# Reading a nanobody interface on a GYD domain-containing protein

The target is a bacterial GYD domain-containing protein, and the binder is a nanobody. The binder covers a surface built mainly from two helical stretches of the target. One carries Ile28, Glu31, Asn32, Arg34 and Ala35; the other runs from Glu61 to Ala73 and offers mostly small or greasy residues, such as Ala62, Ala66, Leu68 and Val70. Loop residues, including Phe37 and Pro58, fill in the edges. The surface is therefore mixed: oily patches beside charged Arg34 and Glu31.

Every structure and every effect on binding described here is computed by a prediction model, not measured in a laboratory.

Target sequence: MATYAVLYKYTAEGAKNIRDSVKRAGRIRQENARAGFKVRDVFWTQGSYDMLAIVEAPSEEAMMGAMLNVVAAGNVTSTIMRAFDATEMSRILAQTLPLSQVPKAGSGKARKAAARA

Starting nanobody sequence: QVQLQESGGGLVQAGGSLRLSCATSTHIPSFATMAWFRQAPGKEREFVAVLFWASGDTDYANSVKNRFTISRDNAKNTVYLQMNSLKPEDTAVYYCAAGAGGFGFDDEKYYLNWGQGTQVTVSS

Folding the sequences together gives this model.
């Protein structure tokens, strides 16, 4: 399961039914869970976007396919972002080459560390 | 691009049974949502049944509960609709639809892929 942040904007058609979106929040979670998606949170937002959802999906293909169906209904447009939590980011950072380990000239250990990164 | 082909429609007397099939041209992914809709003459297309591929879970329109059963054969990439105790009110063109995710599973707007439909006619 991978985490995604999805930003939405209402279309003109979708804006006609804004009042119903809060009533549908619990249904959104339940319906997506049956399809193998976990909707962690849904927010209505101020600024350039109208809604934010935090979603766990089984794959990038699954997330894209589901979002294409949602967008095709004509009520919203979306922007999908792969998101990483602190645990995932710590794991990613542990795999990068540490900048502080650049050695002095003539040390073979620094070249091994760099080649392994 | 999933291509869908329905089959198994026909004429049947009230109280009878039919089994519809929906074959796909490609492997059905685990996140797929497979559904049947129907449209009677002069009426809007309405939800009949859904199968969520990931969980195997199913749901039905109230008008068909306990008479219709949606099922699958993963090896054949095929979805079935077993229709028992058929009524004249079940007369319609039946459509197979494929989607992804669970949002709006009972709303035709949330399905991108549709078959051409198969006619079911139930005589009184």
């Amino acid at each position: 399961m991978a985490t995604y942040a999805v930003l939405y904007k209402y279309t003109a058609e979708g804006a006609k039914n804004i009042r119903d979106s809060v009533k549908r929040a619990g249904r959104i979670r339940q319906e997506n869970a049956r399809a193998g998606f976990k909707v962690r949170d849904v927010f209505w937002t101020q600024g350039s976007y109208d809604m934010l959802a935090i979603v766990e999906a089984p794959s990038e293909e699954a997330m894209m396919g589901a979002m294409l169906n949602v967008v095709a209904a004509g009520n919203v447009t979306s922007t999908i972002m792969r998101a990483f939590d602190a645990t995932e980011m710590s794991r990613i950072l542990a795999q990068t080459l540490p900048l502080s380990q650049v050695p002095k000239a003539g040390s073979g250990k620094a070249r091994k560390a760099a080649a392994r990164a | 691009q999933v291509q869908l082909q329905e089959s198994g429609g026909g004429l049947v007397q009230a109280g009878g049974s039919l089994r519809l099939s929906c074959a796909t041209s490609t492997h059905i992914p685990s996140f797929a949502t497979m559904a049947w809709f129907r449209q009677a003459p002069g009426k809007e297309r309405e939800f009949v049944a859904v199968l969520f591929w990931a969980s195997g879970d199913t749901d039905y329109a109230n008008s068909v509960k306990n008479r219709f059963t949606i099922s699958r054969d993963n090896a054949k990439n095929t979805v079935y609709l077993q229709m028992n105790s058929l009524k004249p009110e079940d007369t319609a063109v039946y459509y197979c639809a494929a989607g992804a995710g669970g949002f709006g599973f009972d709303d035709e707007k949330y399905y991108l892929n549709w078959g051409q439909g198969t006619q079911v006619t139930v005589s009184s």

Residues are numbered sequentially along each chain, not by an antibody scheme. In the starting design, CDR1 contributes Phe31, CDR2 gathers around the target's Arg34, and CDR3 lies along both helical stretches. Each trial below edits the working design, which changes only when an edit is carried forward.

## CDR1 residue 31 and its partners across the interface

Trial 1 makes the edit Phe31Lys in CDR1. It is predicted to destabilize the complex by a large margin, so the working design keeps Phe31. That phenylalanine rests against the target's Phe37, Glu61 and Ala62. The model settles on no reliable placement for Lys31, so its new contacts cannot be read. A likely reason for the loss is that a charged, flexible chain replaces an aromatic ring beside Phe37 and Ala62.

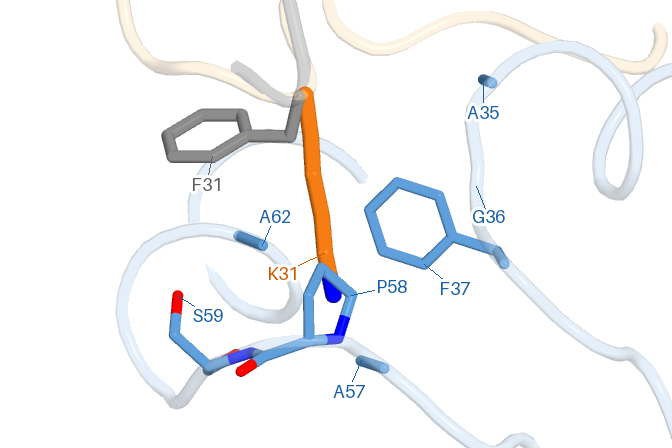
Phe31Lys, with the old side chain in gray, the new one in orange and target residues including Phe37 and Ala62 in blue, laid onto the earlier design's pose. Each close-up shows one of several predicted models, with close polar atoms joined by dashes; the text counts only contacts that most of the models share.

Trial 2 pairs Ser55Gln in CDR2 with Phe105Asn in CDR3. Together they are predicted to impair binding severely, and neither is kept. Before the edits, the Ser55 side chain hydrogen-bonds to the backbone of target Arg34, while Phe105 lies against target Glu31. Neither replacement is placed with confidence. Asparagine lacks the broad ring of phenylalanine, which may matter, but the pair cannot show which edit does the harm.

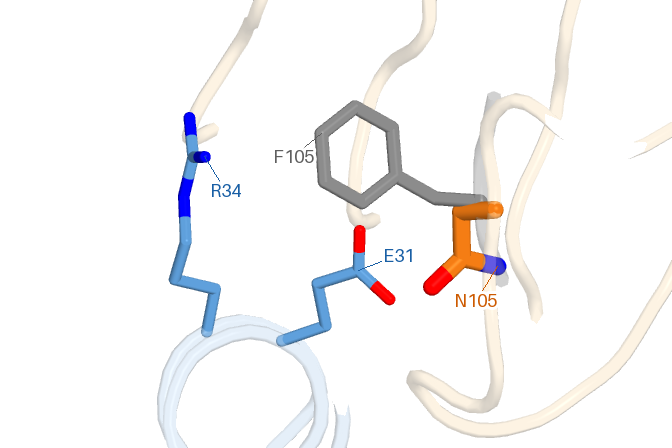
Phe105Asn, shown near target residues Glu31 and Arg34.

Trial 3 turns to the far end of CDR3 with Leu112Asn. This edit is predicted to destabilize the complex, and Leu112 stays. The leucine packs against the target's Leu68, Asn69 and Ala72, and its backbone hydrogen-bonds to Asn69. The pose of Asn112 is uncertain. The plausible cost is polarity: asparagine is a poorer match than leucine for Leu68 and Ala72.

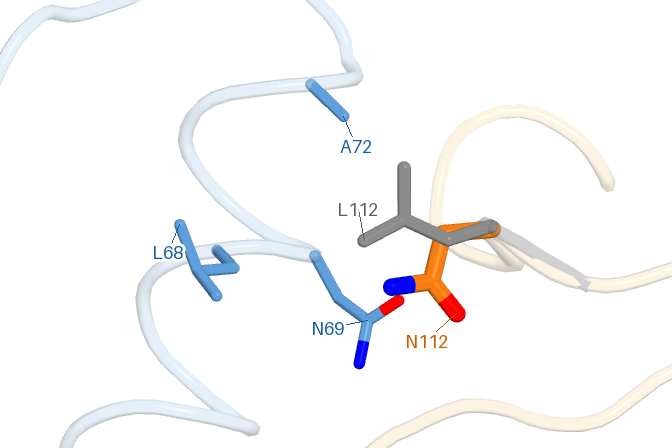
Leu112Asn near target residues Leu68, Asn69 and Ala72, laid onto the earlier design's pose.

Trial 4 combines Phe31Trp with Phe105Asn. The pair is predicted to impair binding, and the working design is unchanged. Trp31 would still be aromatic, but larger, where Phe31 meets target Phe37, Glu61 and Ala62; Asn105 again replaces the ring beside target Glu31. Neither new residue has a trustworthy pose. Because the edits arrive together, this trial does not settle whether tryptophan itself is unsuitable.

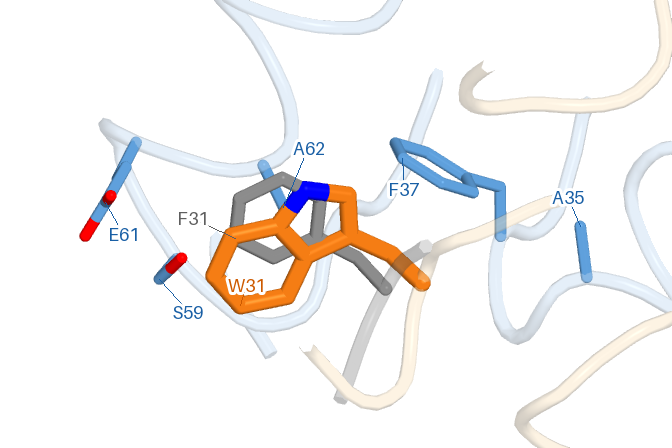
Phe31Trp, shown with target residues Phe37, Glu61 and Ala62.

Trial 5 is Phe31Tyr, on its own. It is predicted to improve binding, and Tyr31 enters the working design. The new ring holds the same three neighbors, Phe37, Glu61 and Ala62. Elsewhere, the backbones of Ala100 and Phe103 gain hydrogen bonds to target Asn69 and Asn32, while Ala100 loses its packing on Ala66 and Leu112 its backbone bond to Asn69. Tyrosine probably suits this mixed patch because it stays aromatic while adding a polar group.

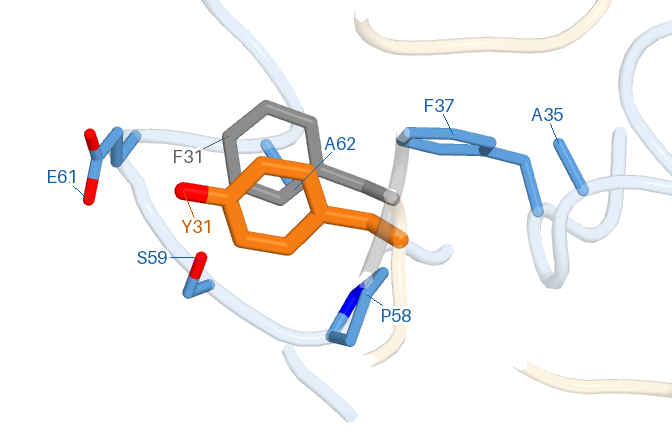
Phe31Tyr against target residues Phe37, Glu61 and Ala62.

## CDR2 around Arg34

Trial 6 makes the edit Asp59Arg in CDR2. A large predicted loss of binding follows, and Asp59 remains. The aspartate forms a salt bridge with target Arg34; Arg59 has no dependable pose. Charge offers the simplest inference: an attractive pair is replaced by two positive side chains that should repel.

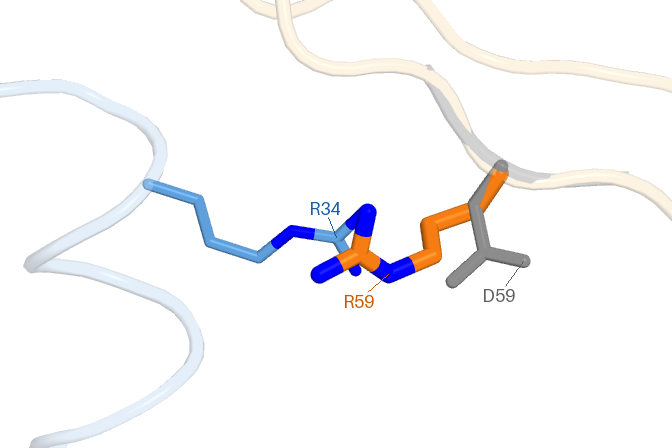
Asp59Arg beside target Arg34, laid onto the earlier design's pose.

Trial 7 exchanges one CDR2 aromatic for another, Trp53Tyr. The edit is predicted to stabilize the complex, so Tyr53 is carried forward. Neither the old nor the new side chain has a steady contact with the target. Around it, Ser55 now packs on target Arg34 and Ala100 on Ala66, but backbone hydrogen bonds from Phe103 to Asn32 and from Gly104 to Glu31 disappear. This mixed exchange does not clearly explain the gain.

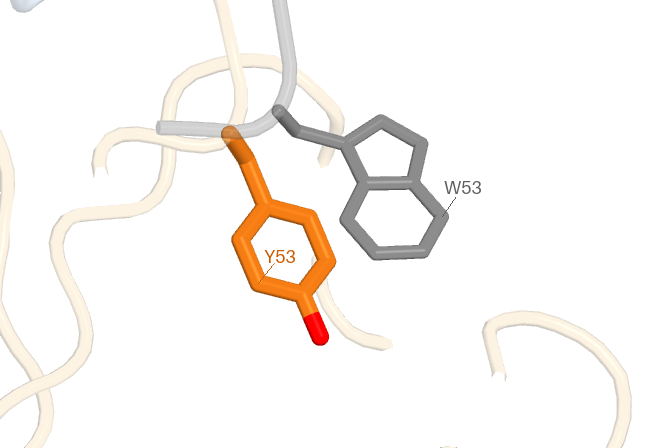
Trp53Tyr in CDR2, with no target residue close enough to be drawn.

Trial 8 joins Ala54Phe in CDR2 to Leu112Ala in CDR3. Together they are predicted to destabilize the complex, and both are dropped. Phe54 actually touches more of the target than Ala54 did, adding Gly36 and Pro58 to Ala35. Ala112, however, loses the leucine's packing on Leu68 and Ala72. The shorter side chain may leave that greasy patch poorly covered, though the harm cannot be assigned to one edit.

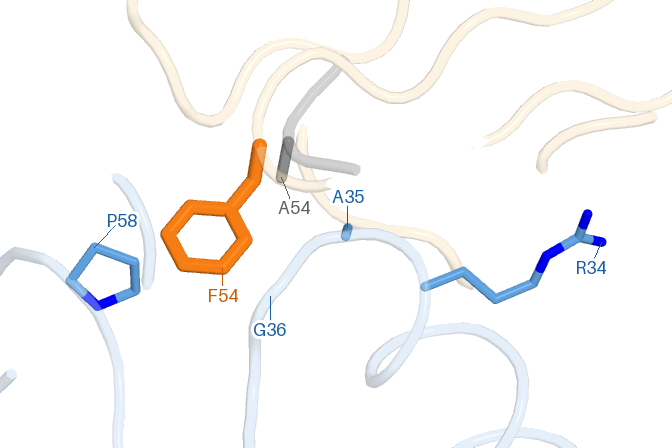
Ala54Phe near target residues Ala35, Gly36 and Pro58.

## Along CDR3

Trial 9 introduces Gly99Ala and Glu108Pro, both in CDR3. The pair is predicted to improve binding, and both edits join the working design. Gly99 made only marginal contact with target Asn69, whereas Ala99 packs on it. Position 108 has no steady target contact before or after. Tyr31 also regains packing on Phe37, Gly104 a backbone hydrogen bond to Glu31, and Leu112 packing on Asn69. Ala99's small added surface may help, but the benefit belongs to the pair.

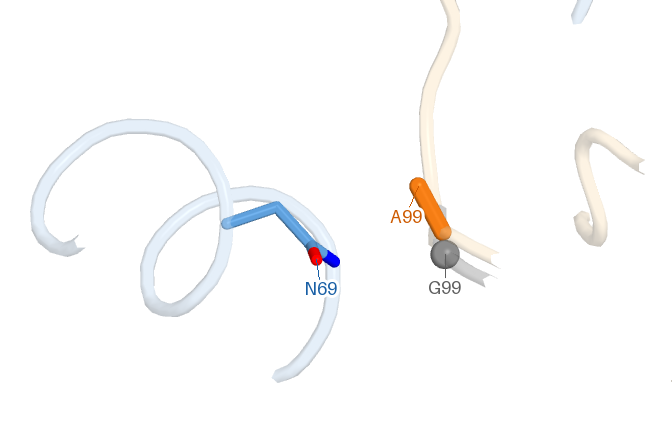
Gly99Ala beside target Asn69.

Trial 10 tests Ala99Thr plus Phe105Tyr. It is predicted to impair binding by a large margin, leaving Ala99 and Phe105 in place. On paper, the contacts look richer: Thr99 hydrogen-bonds to target Asn69, and Tyr105 bonds to Arg27 while still packing on Glu31. Tyr110 also gains a hydrogen bond to Asn75. Nothing in this list accounts for the loss, a reminder that counting polar contacts can mislead.

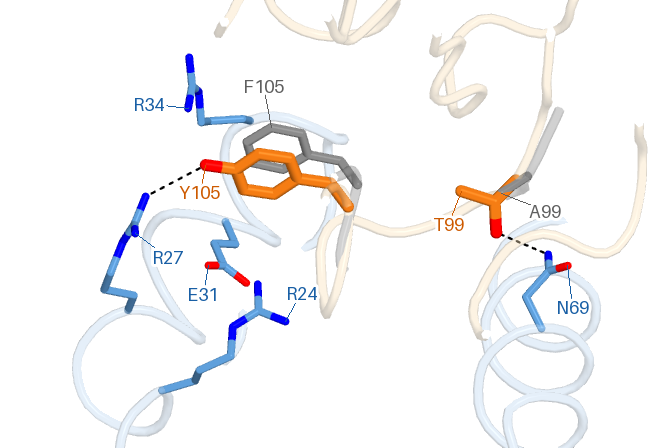
Phe105Tyr and Ala99Thr, shown with target residues Arg27, Glu31 and Asn69.

Trial 11 couples Ser55Asp in CDR2 with Gly101Val in CDR3. The two are predicted to destabilize the complex strongly, and neither is adopted. Ser55 packs on target Arg34 and hydrogen-bonds to its backbone. Gly101 sits close to Asn32, Ala35, Phe37 and Ala66 with only slight contact. Neither new side chain is placed reliably. Valine's extra bulk may fit badly in that close-set spot, but Ser55Asp could also contribute.

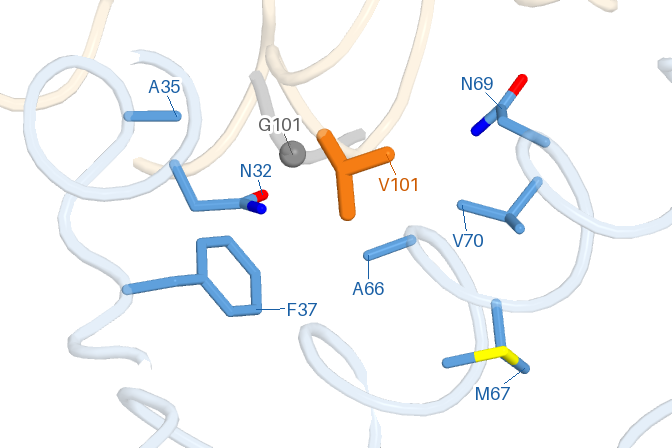
Gly101Val near target residues Asn32, Ala35, Phe37 and Ala66, laid onto the earlier design's pose.

Trial 12 changes Gly101Pro and Asp106Ile together. A large predicted drop in binding results, and the working design stands. Asp106 forms a salt bridge with target Arg24, which an uncharged isoleucine cannot make. Proline, meanwhile, puts a bulkier residue where Gly101 lies near Asn32 and Ala66. Either change could plausibly hurt; with no confident pose for the new residues, their shares remain unknown.

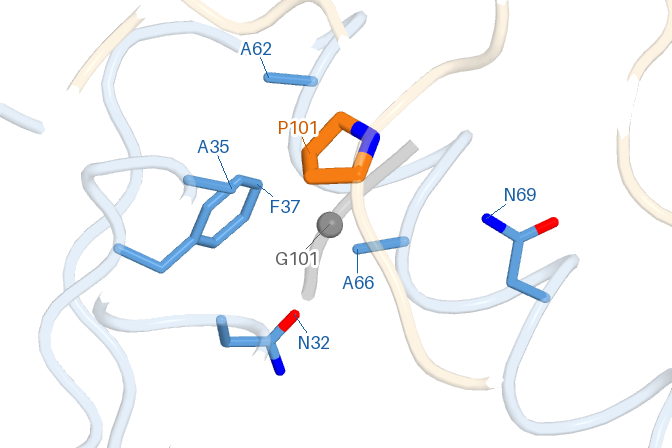
Gly101Pro near target residues Asn32, Ala35, Phe37 and Ala66.

Trial 13 edits the neighboring loop with Gly104Asn. The substitution is predicted to impair binding greatly, so Gly104 is retained. Yet its backbone hydrogen bond to target Glu31 survives, and the backbone of Tyr110 even gains one to Asn69. The contacts therefore give no reason for the damage.

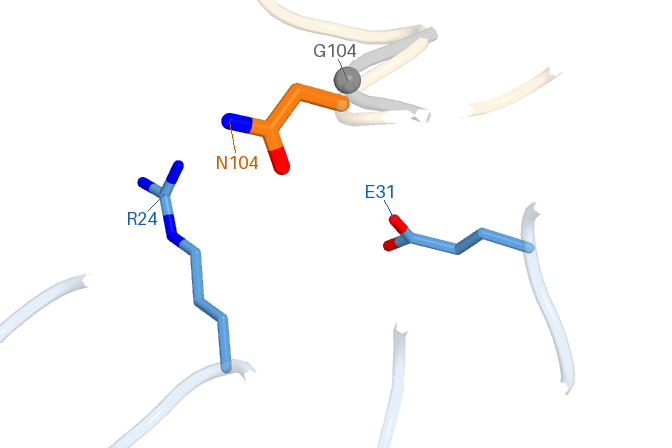
Gly104Asn beside target residues Arg24 and Glu31.

Trial 14 is Gly101Ala, a single edit that adds one methyl group. Even so, it is predicted to destabilize the complex by a large margin, and glycine stays. Ala101 packs on target Ala66, and Tyr31 gains a hydrogen bond to Glu61. In exchange, Tyr31 loses packing on Phe37, Ser55 on Arg34 and Ala100 on Ala66. The likeliest reading is that this crowded position has little room for any side chain.

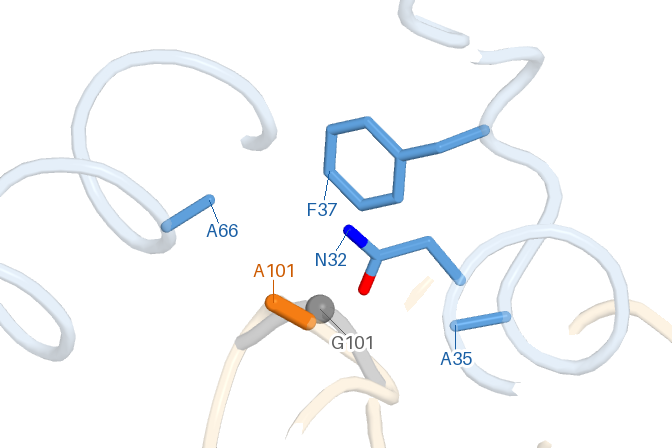
Gly101Ala near target residues Asn32, Ala35, Phe37 and Ala66.

Trial 15 replaces an aromatic near the end of CDR3, Tyr110His. The edit is predicted to impair binding, and Tyr110 remains. Tyrosine packs on target Val70 and Ala73. His110 keeps Ala73 and its side chain hydrogen-bonds to the backbone of Asn69, but the Val70 contact goes, as does Leu112's packing on Asn69. A smaller, more polar ring probably serves this greasy patch less well.

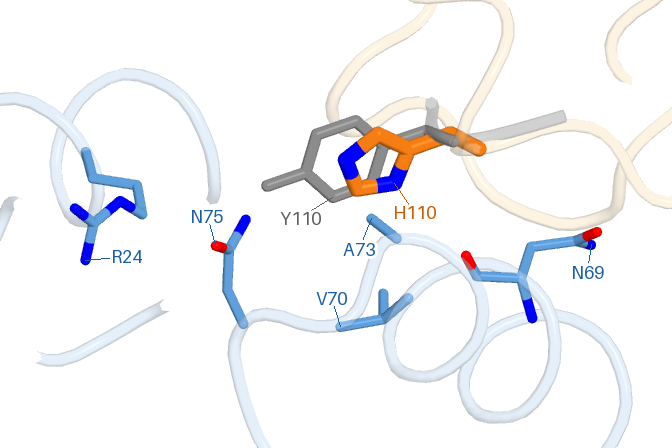
Tyr110His near target residues Asn69, Val70 and Ala73.

## Positions 59 and 103

Trial 16 brings Asp59Glu in CDR2 together with Phe103Glu in CDR3. The pair is predicted to stabilize the complex, and both glutamates are carried forward. Glu59 preserves the packing and salt bridge with target Arg34. Glu103 still packs on Ile28 and Val70 but gives up Arg24. Nearby, Ser55 gains a backbone-to-backbone hydrogen bond with Arg34, and Asp57 packs on it, while Leu112 loses Asn69. The contacts alone do not say which edit matters.

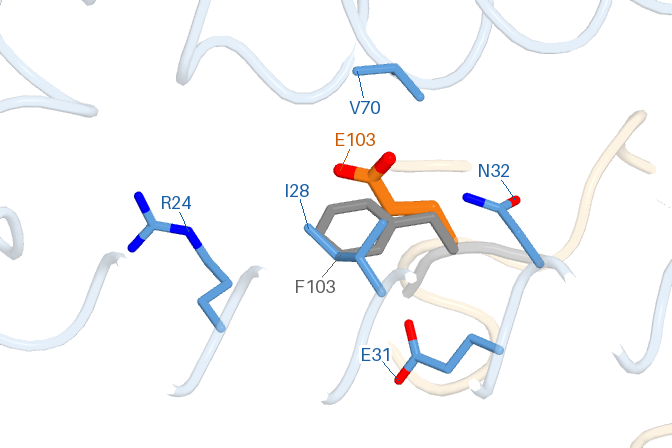
Phe103Glu near target residues Arg24, Ile28 and Val70.

Trial 17 reverses half of that pair with Glu59Asp. Binding is predicted to stay about the same, and the working design retains Glu59. Asp59 keeps both the packing and the salt bridge with target Arg34, although Ser55's backbone-to-backbone bond and Asp57's packing there are lost. Either acid seems to suit Arg34. Since Glu103 is present throughout this comparison, the previous gain probably owes more to Phe103Glu than to Asp59Glu.

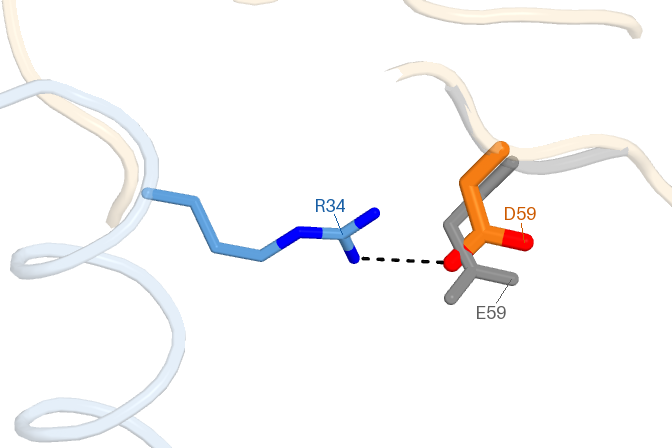
Glu59Asp beside target Arg34.

The working design after this trial is the overall best. It carries Phe31Tyr, Trp53Tyr, Asp59Glu, Gly99Ala, Phe103Glu and Glu108Pro, and is predicted to bind far better than the starting nanobody.

Final nanobody sequence: QVQLQESGGGLVQAGGSLRLSCATSTHIPSYATMAWFRQAPGKEREFVAVLFYASGDTEYANSVKNRFTISRDNAKNTVYLQMNSLKPEDTAVYYCAAAAGGEGFDDPKYYLNWGQGTQVTVSS

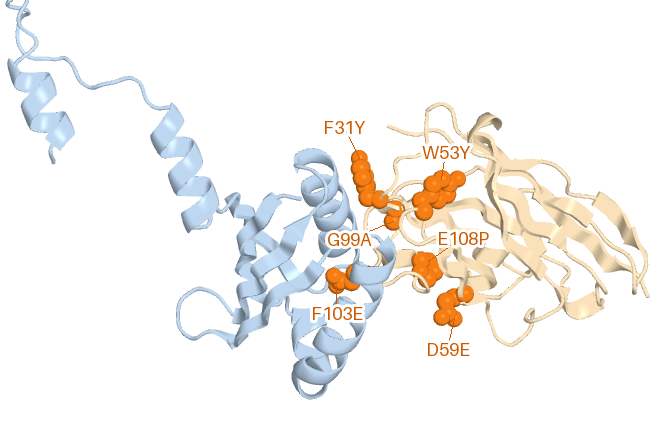
The whole final complex, with the target in pale blue, the binder in pale orange and the side chains that differ from the start as orange spheres.

## What this target wants from a binder

The predictions favor an aromatic residue at binder position 31, with tyrosine ahead of phenylalanine, to cover target Phe37 and Ala62; lysine there is strongly disfavored. At position 59, they favor an acid facing target Arg34. Aspartate and glutamate perform alike, while arginine does badly.

Along CDR3, Tyr110 and Leu112 cover the greasy stretch around target Leu68, Val70 and Ala73. The predictions favor keeping an aromatic tyrosine and a full-sized greasy leucine there, rather than histidine or asparagine. Glycine is favored at 101, where even alanine is costly, and at 104, for reasons the contacts leave open. Glutamate at 103 looks helpful, though its advantage is also not explained by its contacts.

Other lessons are looser. Tyrosine is preferred to tryptophan at 53 without touching the target. Ala99 and Pro108 help as a pair, with their separate shares unknown. Ser55 and Phe105 are best left alone for now, since replacements there fared poorly, but only alongside other edits. Above all, the predictions favor matching charge at Arg34, keeping the oily patches covered and avoiding bulk at Gly101; an extra hydrogen bond does not by itself promise a better binder.